# Mutations in a minibinder against ribosomal protein L22e

The target is L22e, a protein of the large ribosomal subunit, from the rust fungi (Pucciniales). Its site combines a strand and the loop that follows with two nearby helix and loop segments. All structures and outcomes here are computational predictions, and none was measured.

Target sequence: MTSKAAVSHKFFVDFKKPASDGVFDGPAFEKFLHDRIKVDGRAGQLGDKIKIQSEGVHKLSVSSTIPFSKRYLKYLTKKFLKKHQIRNYIRVIASSKNTYELRYFLVDEPDAEEEDDA

Starting binder: DRLARHLRDMLRHFIGLRKFKSREAMRRFIERQIREYRGGREELSPEDRALVEELMREAEALLQ

The 64-residue binder initially lays Met10 and Phe14 against target Tyr89 and Tyr104, with polar contacts reaching target Asp21, Val23, Gln85, Tyr89 and Phe105. Each mutant is built on, and compared with, the best design so far, called the incumbent. Mutated positions always belong to the binder.

## Arg2→Gln + Phe14→Gln + Leu17→Lys + Arg32→Glu

Predicted binding is much weaker, and the mutant finds no reliable placement. In helix 1, Phe14 had rested against target Val23, Tyr89 and Tyr104, a hydrophobic patch ill suited to glutamine. In helix 2, Glu32 puts a like charge where arginine paired with target Asp21. Either could explain the loss.

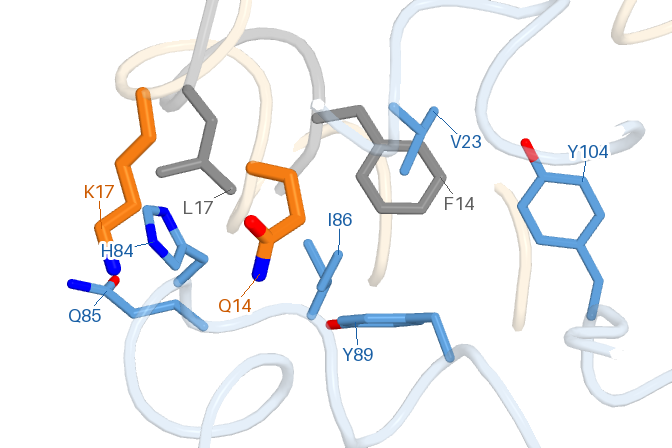
Phe14→Gln and Leu17→Lys overlaid on the earlier pose near target Val23, Gln85, Tyr89 and Tyr104, with old side chains gray, new ones orange and target residues blue. These views use one predicted model apiece and draw its polar contacts as dashes; the discussion ignores those that don't recur across predictions.

## His6→Leu + His13→Ile

This pair is predicted to be strongly deleterious, leaving the binding mode uncertain. The two helix 1 histidines had hydrogen-bonded to the target backbone, His6 at Phe105 and His13 at Gln85. Aliphatic side chains can make neither bond.

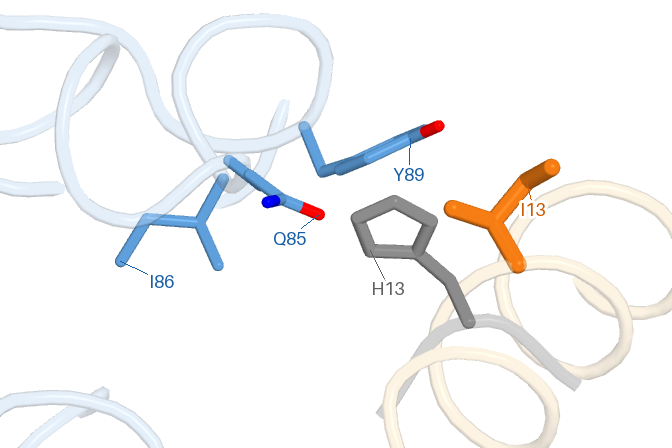
His13→Ile beside target Gln85, Ile86 and Tyr89.

## Arg2→His + Glu36→Ser

The mutant is expected to be a stronger binder and becomes the incumbent. Near the N-terminus, Arg2 only grazed target Val107 and Asp108, whereas His2 lies against the valine and hydrogen-bonds to the aspartate, a plausible source of the gain. Position 36 still just brushes target Leu106. Elsewhere, binder Gln33 gains contact with target Tyr104, while His13 loses its packing against target Gln85.

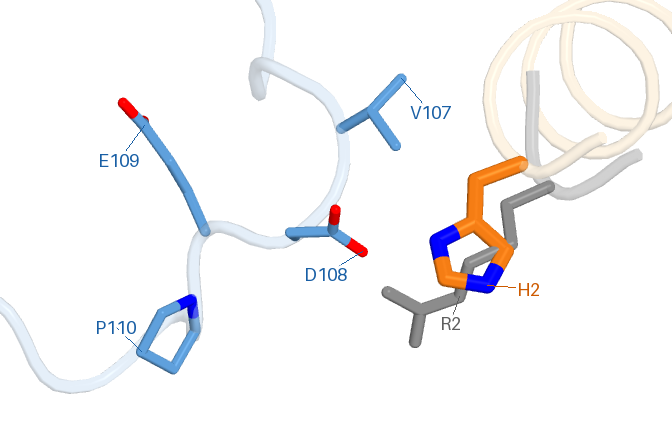
Arg2→His near target Val107 and Asp108.

## Asp9→Glu + Gln33→Arg + Tyr37→Glu + Glu47→Ala

Predicted binding is stronger, and all four mutations are carried forward. In helix 2, Arg33 keeps the contact with target Tyr104 and adds a salt bridge to Asp21. Tyr37 merely leaned on target Val107; Glu37 also reaches Leu106 and hydrogen-bonds to the Val107 backbone. These gains apparently outweigh the hydrogen bond to target Tyr89 that position 9 gives up. Position 47 lies off the interface.

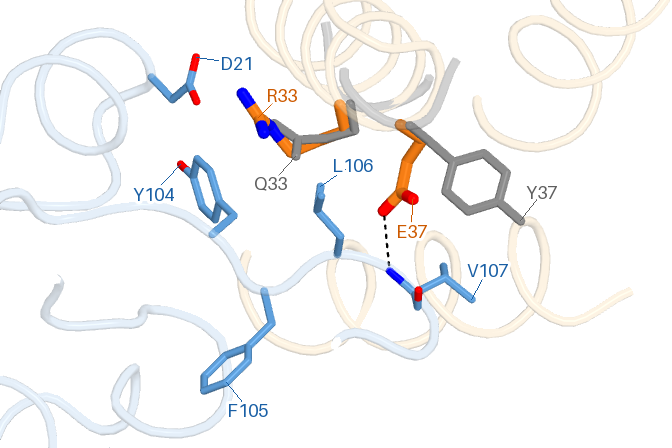
Tyr37→Glu and Gln33→Arg with target Asp21, Tyr104, Leu106 and Val107.

## His13→Ser + Lys19→Trp + Arg32→Glu

A much weaker binder is expected, with no dependable pose. Serine is probably too short to reach the target Gln85 backbone as His13 did. Bulky tryptophan replaces a loop lysine that bonded to the target Val23 backbone, and Glu32 again reverses the charge facing target Asp21.

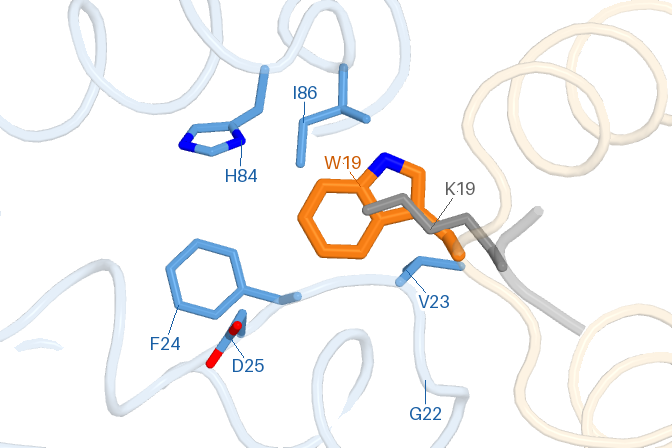
Lys19→Trp near target Gly22, Val23 and Phe24.

## Leu3→Thr + Arg18→Gly

These mutations are predicted to be neutral, and the incumbent stays. Smaller Thr3 largely gives up leucine's packing against target Val107, suggesting that this contact contributes little. Loop position 18 has no persistent target contact with either residue.

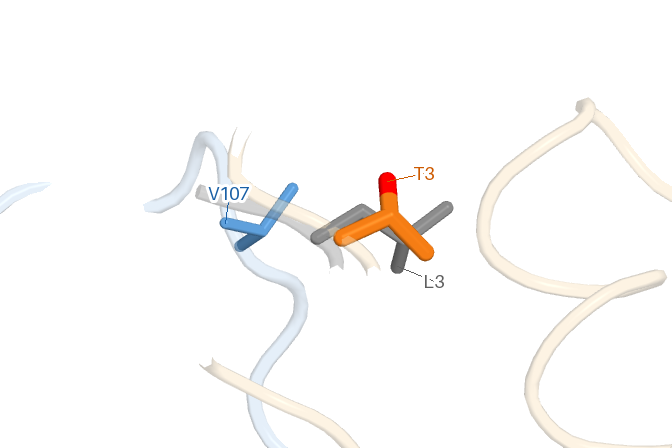
Leu3→Thr beside target Val107.

## His6→Glu + Leu17→Asn + Arg32→Ile

Predicted binding is far weaker, and no trustworthy complex emerges. Glutamate cannot ordinarily donate a hydrogen bond as His6 may to the target Phe105 backbone. Asn17 offers less nonpolar surface than the leucine against target Gln85, and Ile32 cannot form a salt bridge with Asp21.

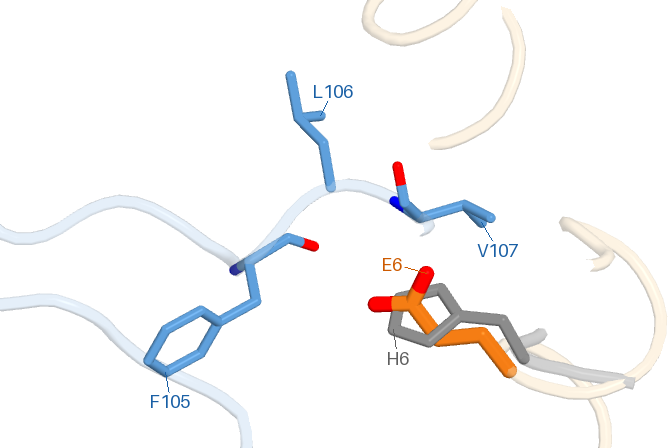
His6→Glu overlaid on the earlier pose, with target Phe105, Leu106 and Val107.

## His6→Met + Glu37→Met

The double methionine mutant is expected to be a much weaker binder. Met6 lies against target Leu106 and Val107, and Met37 against Leu106, but the hydrogen bonds to the Phe105 and Val107 backbone both vanish. Nonpolar packing alone seems insufficient to hold this loop.

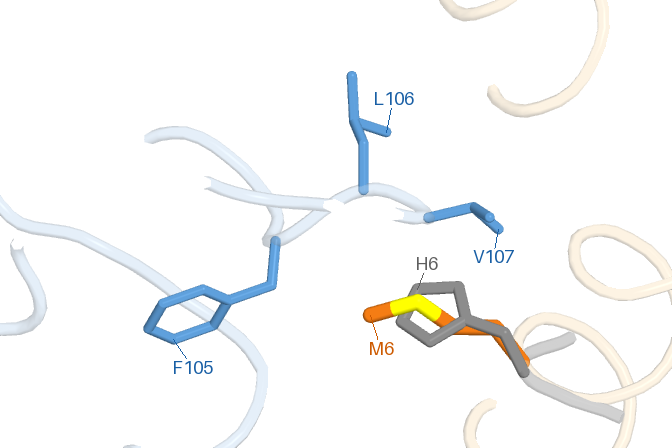
His6→Met beside target Phe105, Leu106 and Val107.

## His6→Leu + Glu37→Asn

Predicted binding is essentially unchanged, so the incumbent remains. Leu6 touches target Val107 but loses the bond to Phe105, while Asn37 preserves glutamate's packing and its bond to the Val107 backbone. Binder Glu9 and Arg32 gain hydrogen bonds to target Tyr89 and Ser20, respectively, and may compensate. His6 thus appears replaceable in this setting, and position 37 seems not to need a charge.

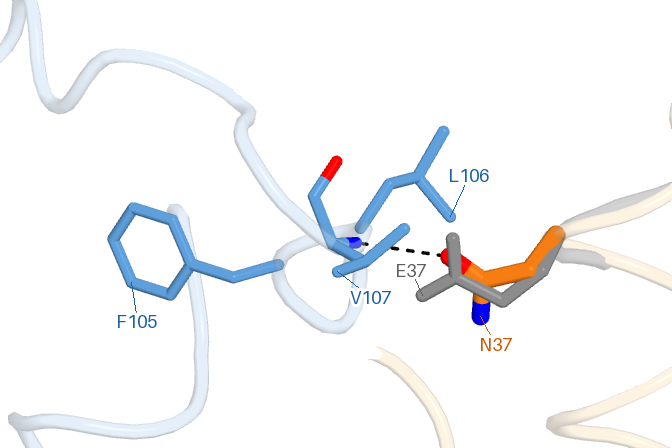
Glu37→Asn beside target Phe105, Leu106 and Val107.

## Leu3→Ile + Met10→Leu + Leu17→Lys + Arg32→Ile

The combination is predicted to be strongly deleterious, and its placement is unresolved. Branched leucine may fit between target Tyr89 and Tyr104 less well than flexible Met10. However, Lys17 also puts a charge where leucine met target Gln85, and Ile32 removes the salt bridge to Asp21, so no single cause stands out.

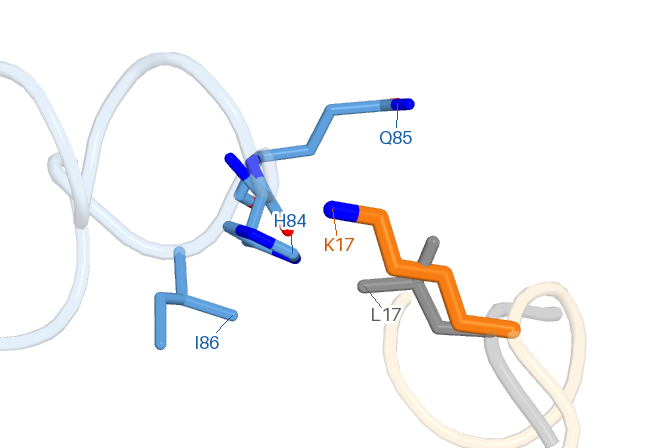
Leu17→Lys overlaid on the earlier pose, with target His84, Gln85 and Ile86.

## Phe20→Leu + Arg33→Met + Glu37→Lys

Here predicted binding is much weaker. Met33 still touches target Tyr104 but cannot pair with Asp21. Lys37 forms a salt bridge with target Asp108, abandoning Leu106 and the Val107 backbone, and the new ion pair does not appear to repay these losses. Loop position 20 stays marginal.

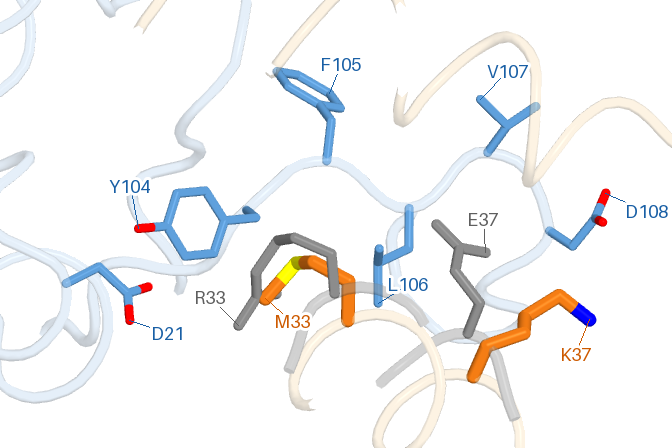
Glu37→Lys and Arg33→Met with target Asp21, Tyr104, Val107 and Asp108.

## Leu3→Thr + Arg41→Ala + Leu63→Arg

This set is predicted to be beneficial and becomes the incumbent. Thr3 again loosens the contact with target Val107, and neither loop position 41 nor helix 3 position 63 engages the target. Binder Arg32 gains a hydrogen bond to target Ser20, but the mutated residues' own contacts do not explain the improvement.

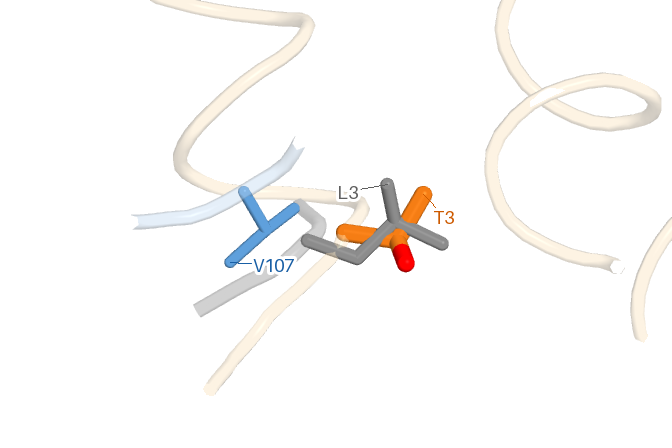
Leu3→Thr next to target Val107.

## Arg5→Ala + Phe20→Ile + Arg32→Gln + Arg33→Gln

The mutant is expected to be a far weaker binder. Gln32 loses both the salt bridge to target Asp21 and the bond to Ser20, and Gln33 only skims Asp21 and Tyr104. Positions 5 and 20 had little or no target contact, so losing the two long, cationic helix 2 side chains is the likelier cause.

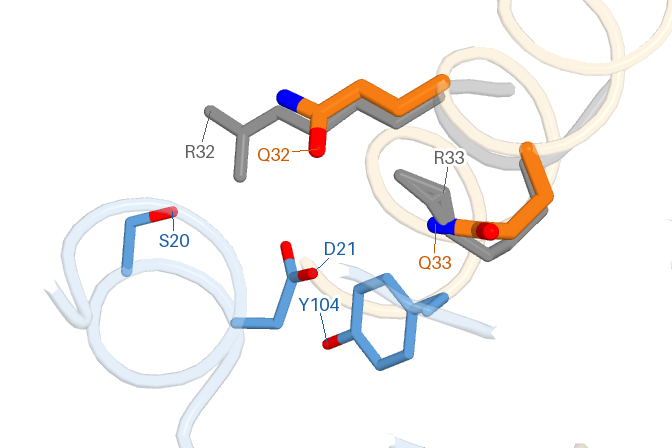
Arg32→Gln and Arg33→Gln with target Ser20, Asp21 and Tyr104.

## Thr3→Leu + Arg33→Asn + Glu37→Tyr

Predicted binding is markedly weaker. Restored Tyr37 rests on target Val107 without glutamate's backbone bond or Leu106 contact, which probably contributes. Asn33 still meets target Tyr104, while Leu3 makes no lasting contact. Binder Lys19 also loses its bond to the target Val23 backbone.

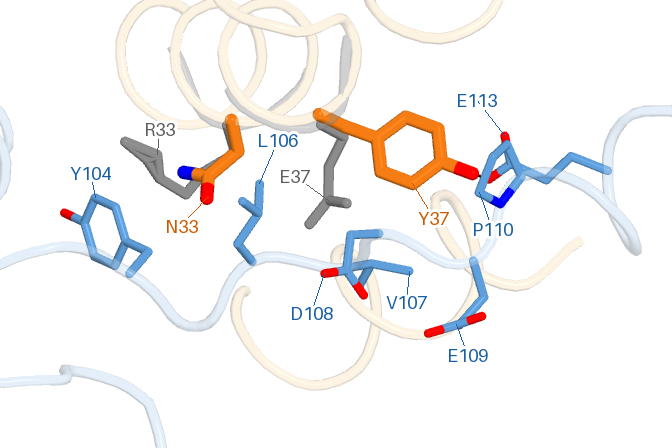
Glu37→Tyr and Arg33→Asn near target Tyr104, Leu106 and Val107, with the old binder overlaid on the new pose.

## Arg5→Gln + Glu9→Asp + Phe29→Ile + Glu37→Ile

These mutations are predicted to be strongly deleterious, with no well-defined complex. In helix 2, Ile29 lacks the ring that lay against target Asp21 and Tyr104, and the Ile37 side chain cannot hydrogen-bond to the Val107 backbone. Positions 5 and 9 had little contact to lose.

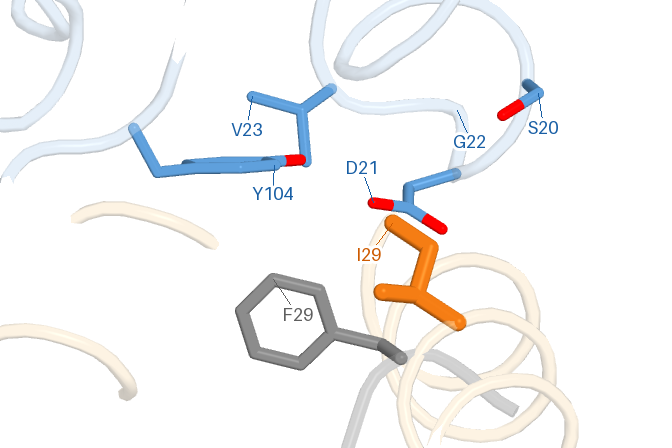
Phe29→Ile overlaid on the earlier pose, near target Asp21, Val23 and Tyr104.

## Asp1→Phe + Glu9→Phe + Leu17→Ile + Phe29→Arg

A much weaker binder is expected, and its position on the target is uncertain. Arg29 might seem a partner for target Asp21, but it replaces aromatic packing against Tyr104 and may disturb the binder's own fold. Phe9 adds bulk near target Tyr89, Ile17 reshapes the contact with Gln85, and position 1 was uninvolved.

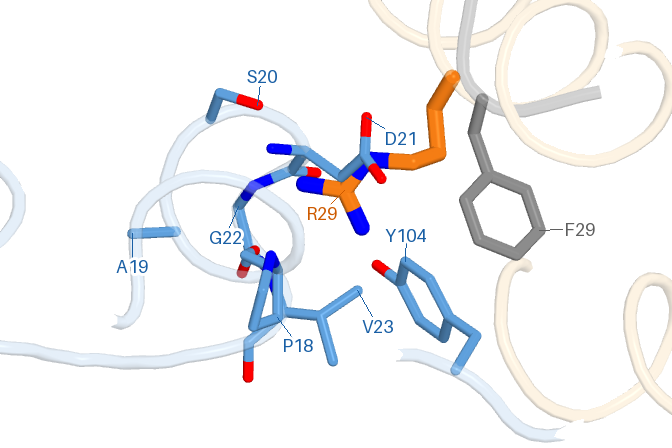
Phe29→Arg overlaid on the earlier pose, near target Ser20, Asp21 and Tyr104.

## The resulting design

The best design is the incumbent that emerged from Leu3→Thr + Arg41→Ala + Leu63→Arg. It also carries Arg2→His, Asp9→Glu, Gln33→Arg, Glu36→Ser, Tyr37→Glu and Glu47→Ala. Its predicted binding is much stronger than that of the starting binder, and its interface is modelled with confidence.

Final binder: DHTARHLREMLRHFIGLRKFKSREAMRRFIERRIRSERGGAEELSPADRALVEELMREAEALRQ

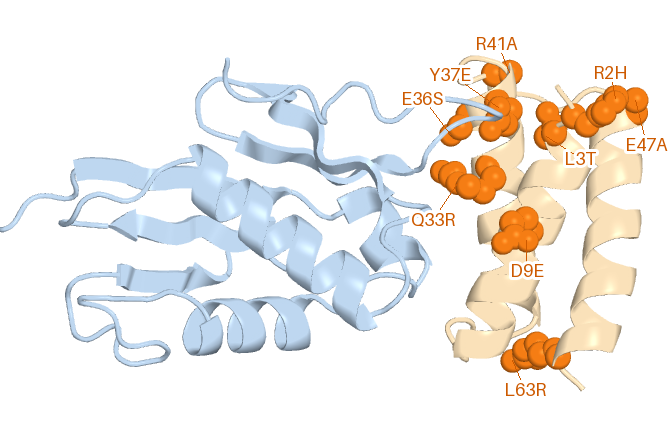
The whole final complex, with the target pale blue, the binder pale orange and side chains that differ from the start as orange spheres.

## What this target wants from a binder

The predictions favor a hydrophobic center, with binder Met10 and Phe14 against target Tyr89 and Tyr104, Phe29 against Tyr104, and Leu17 alongside Gln85. Around it they favor side chains that hydrogen-bond to the target backbone: His13 to Gln85, Lys19 to Val23, and glutamate or asparagine at position 37 to Val107. His6 adds a bond to Phe105, although leucine is tolerated there alongside Asn37. Target Ser20 and Asp21 are best met by Arg32, with Arg33 resting on Tyr104.

The predictions disfavor removing or reversing the charge at position 32, replacing the rings at 14 and 29, and trading the backbone bond at 37 for nonpolar packing or a salt bridge to target Asp108. Every mutant changes several positions at once, so these preferences are inferences, firmest at positions 32 and 37, where the pattern recurs most often.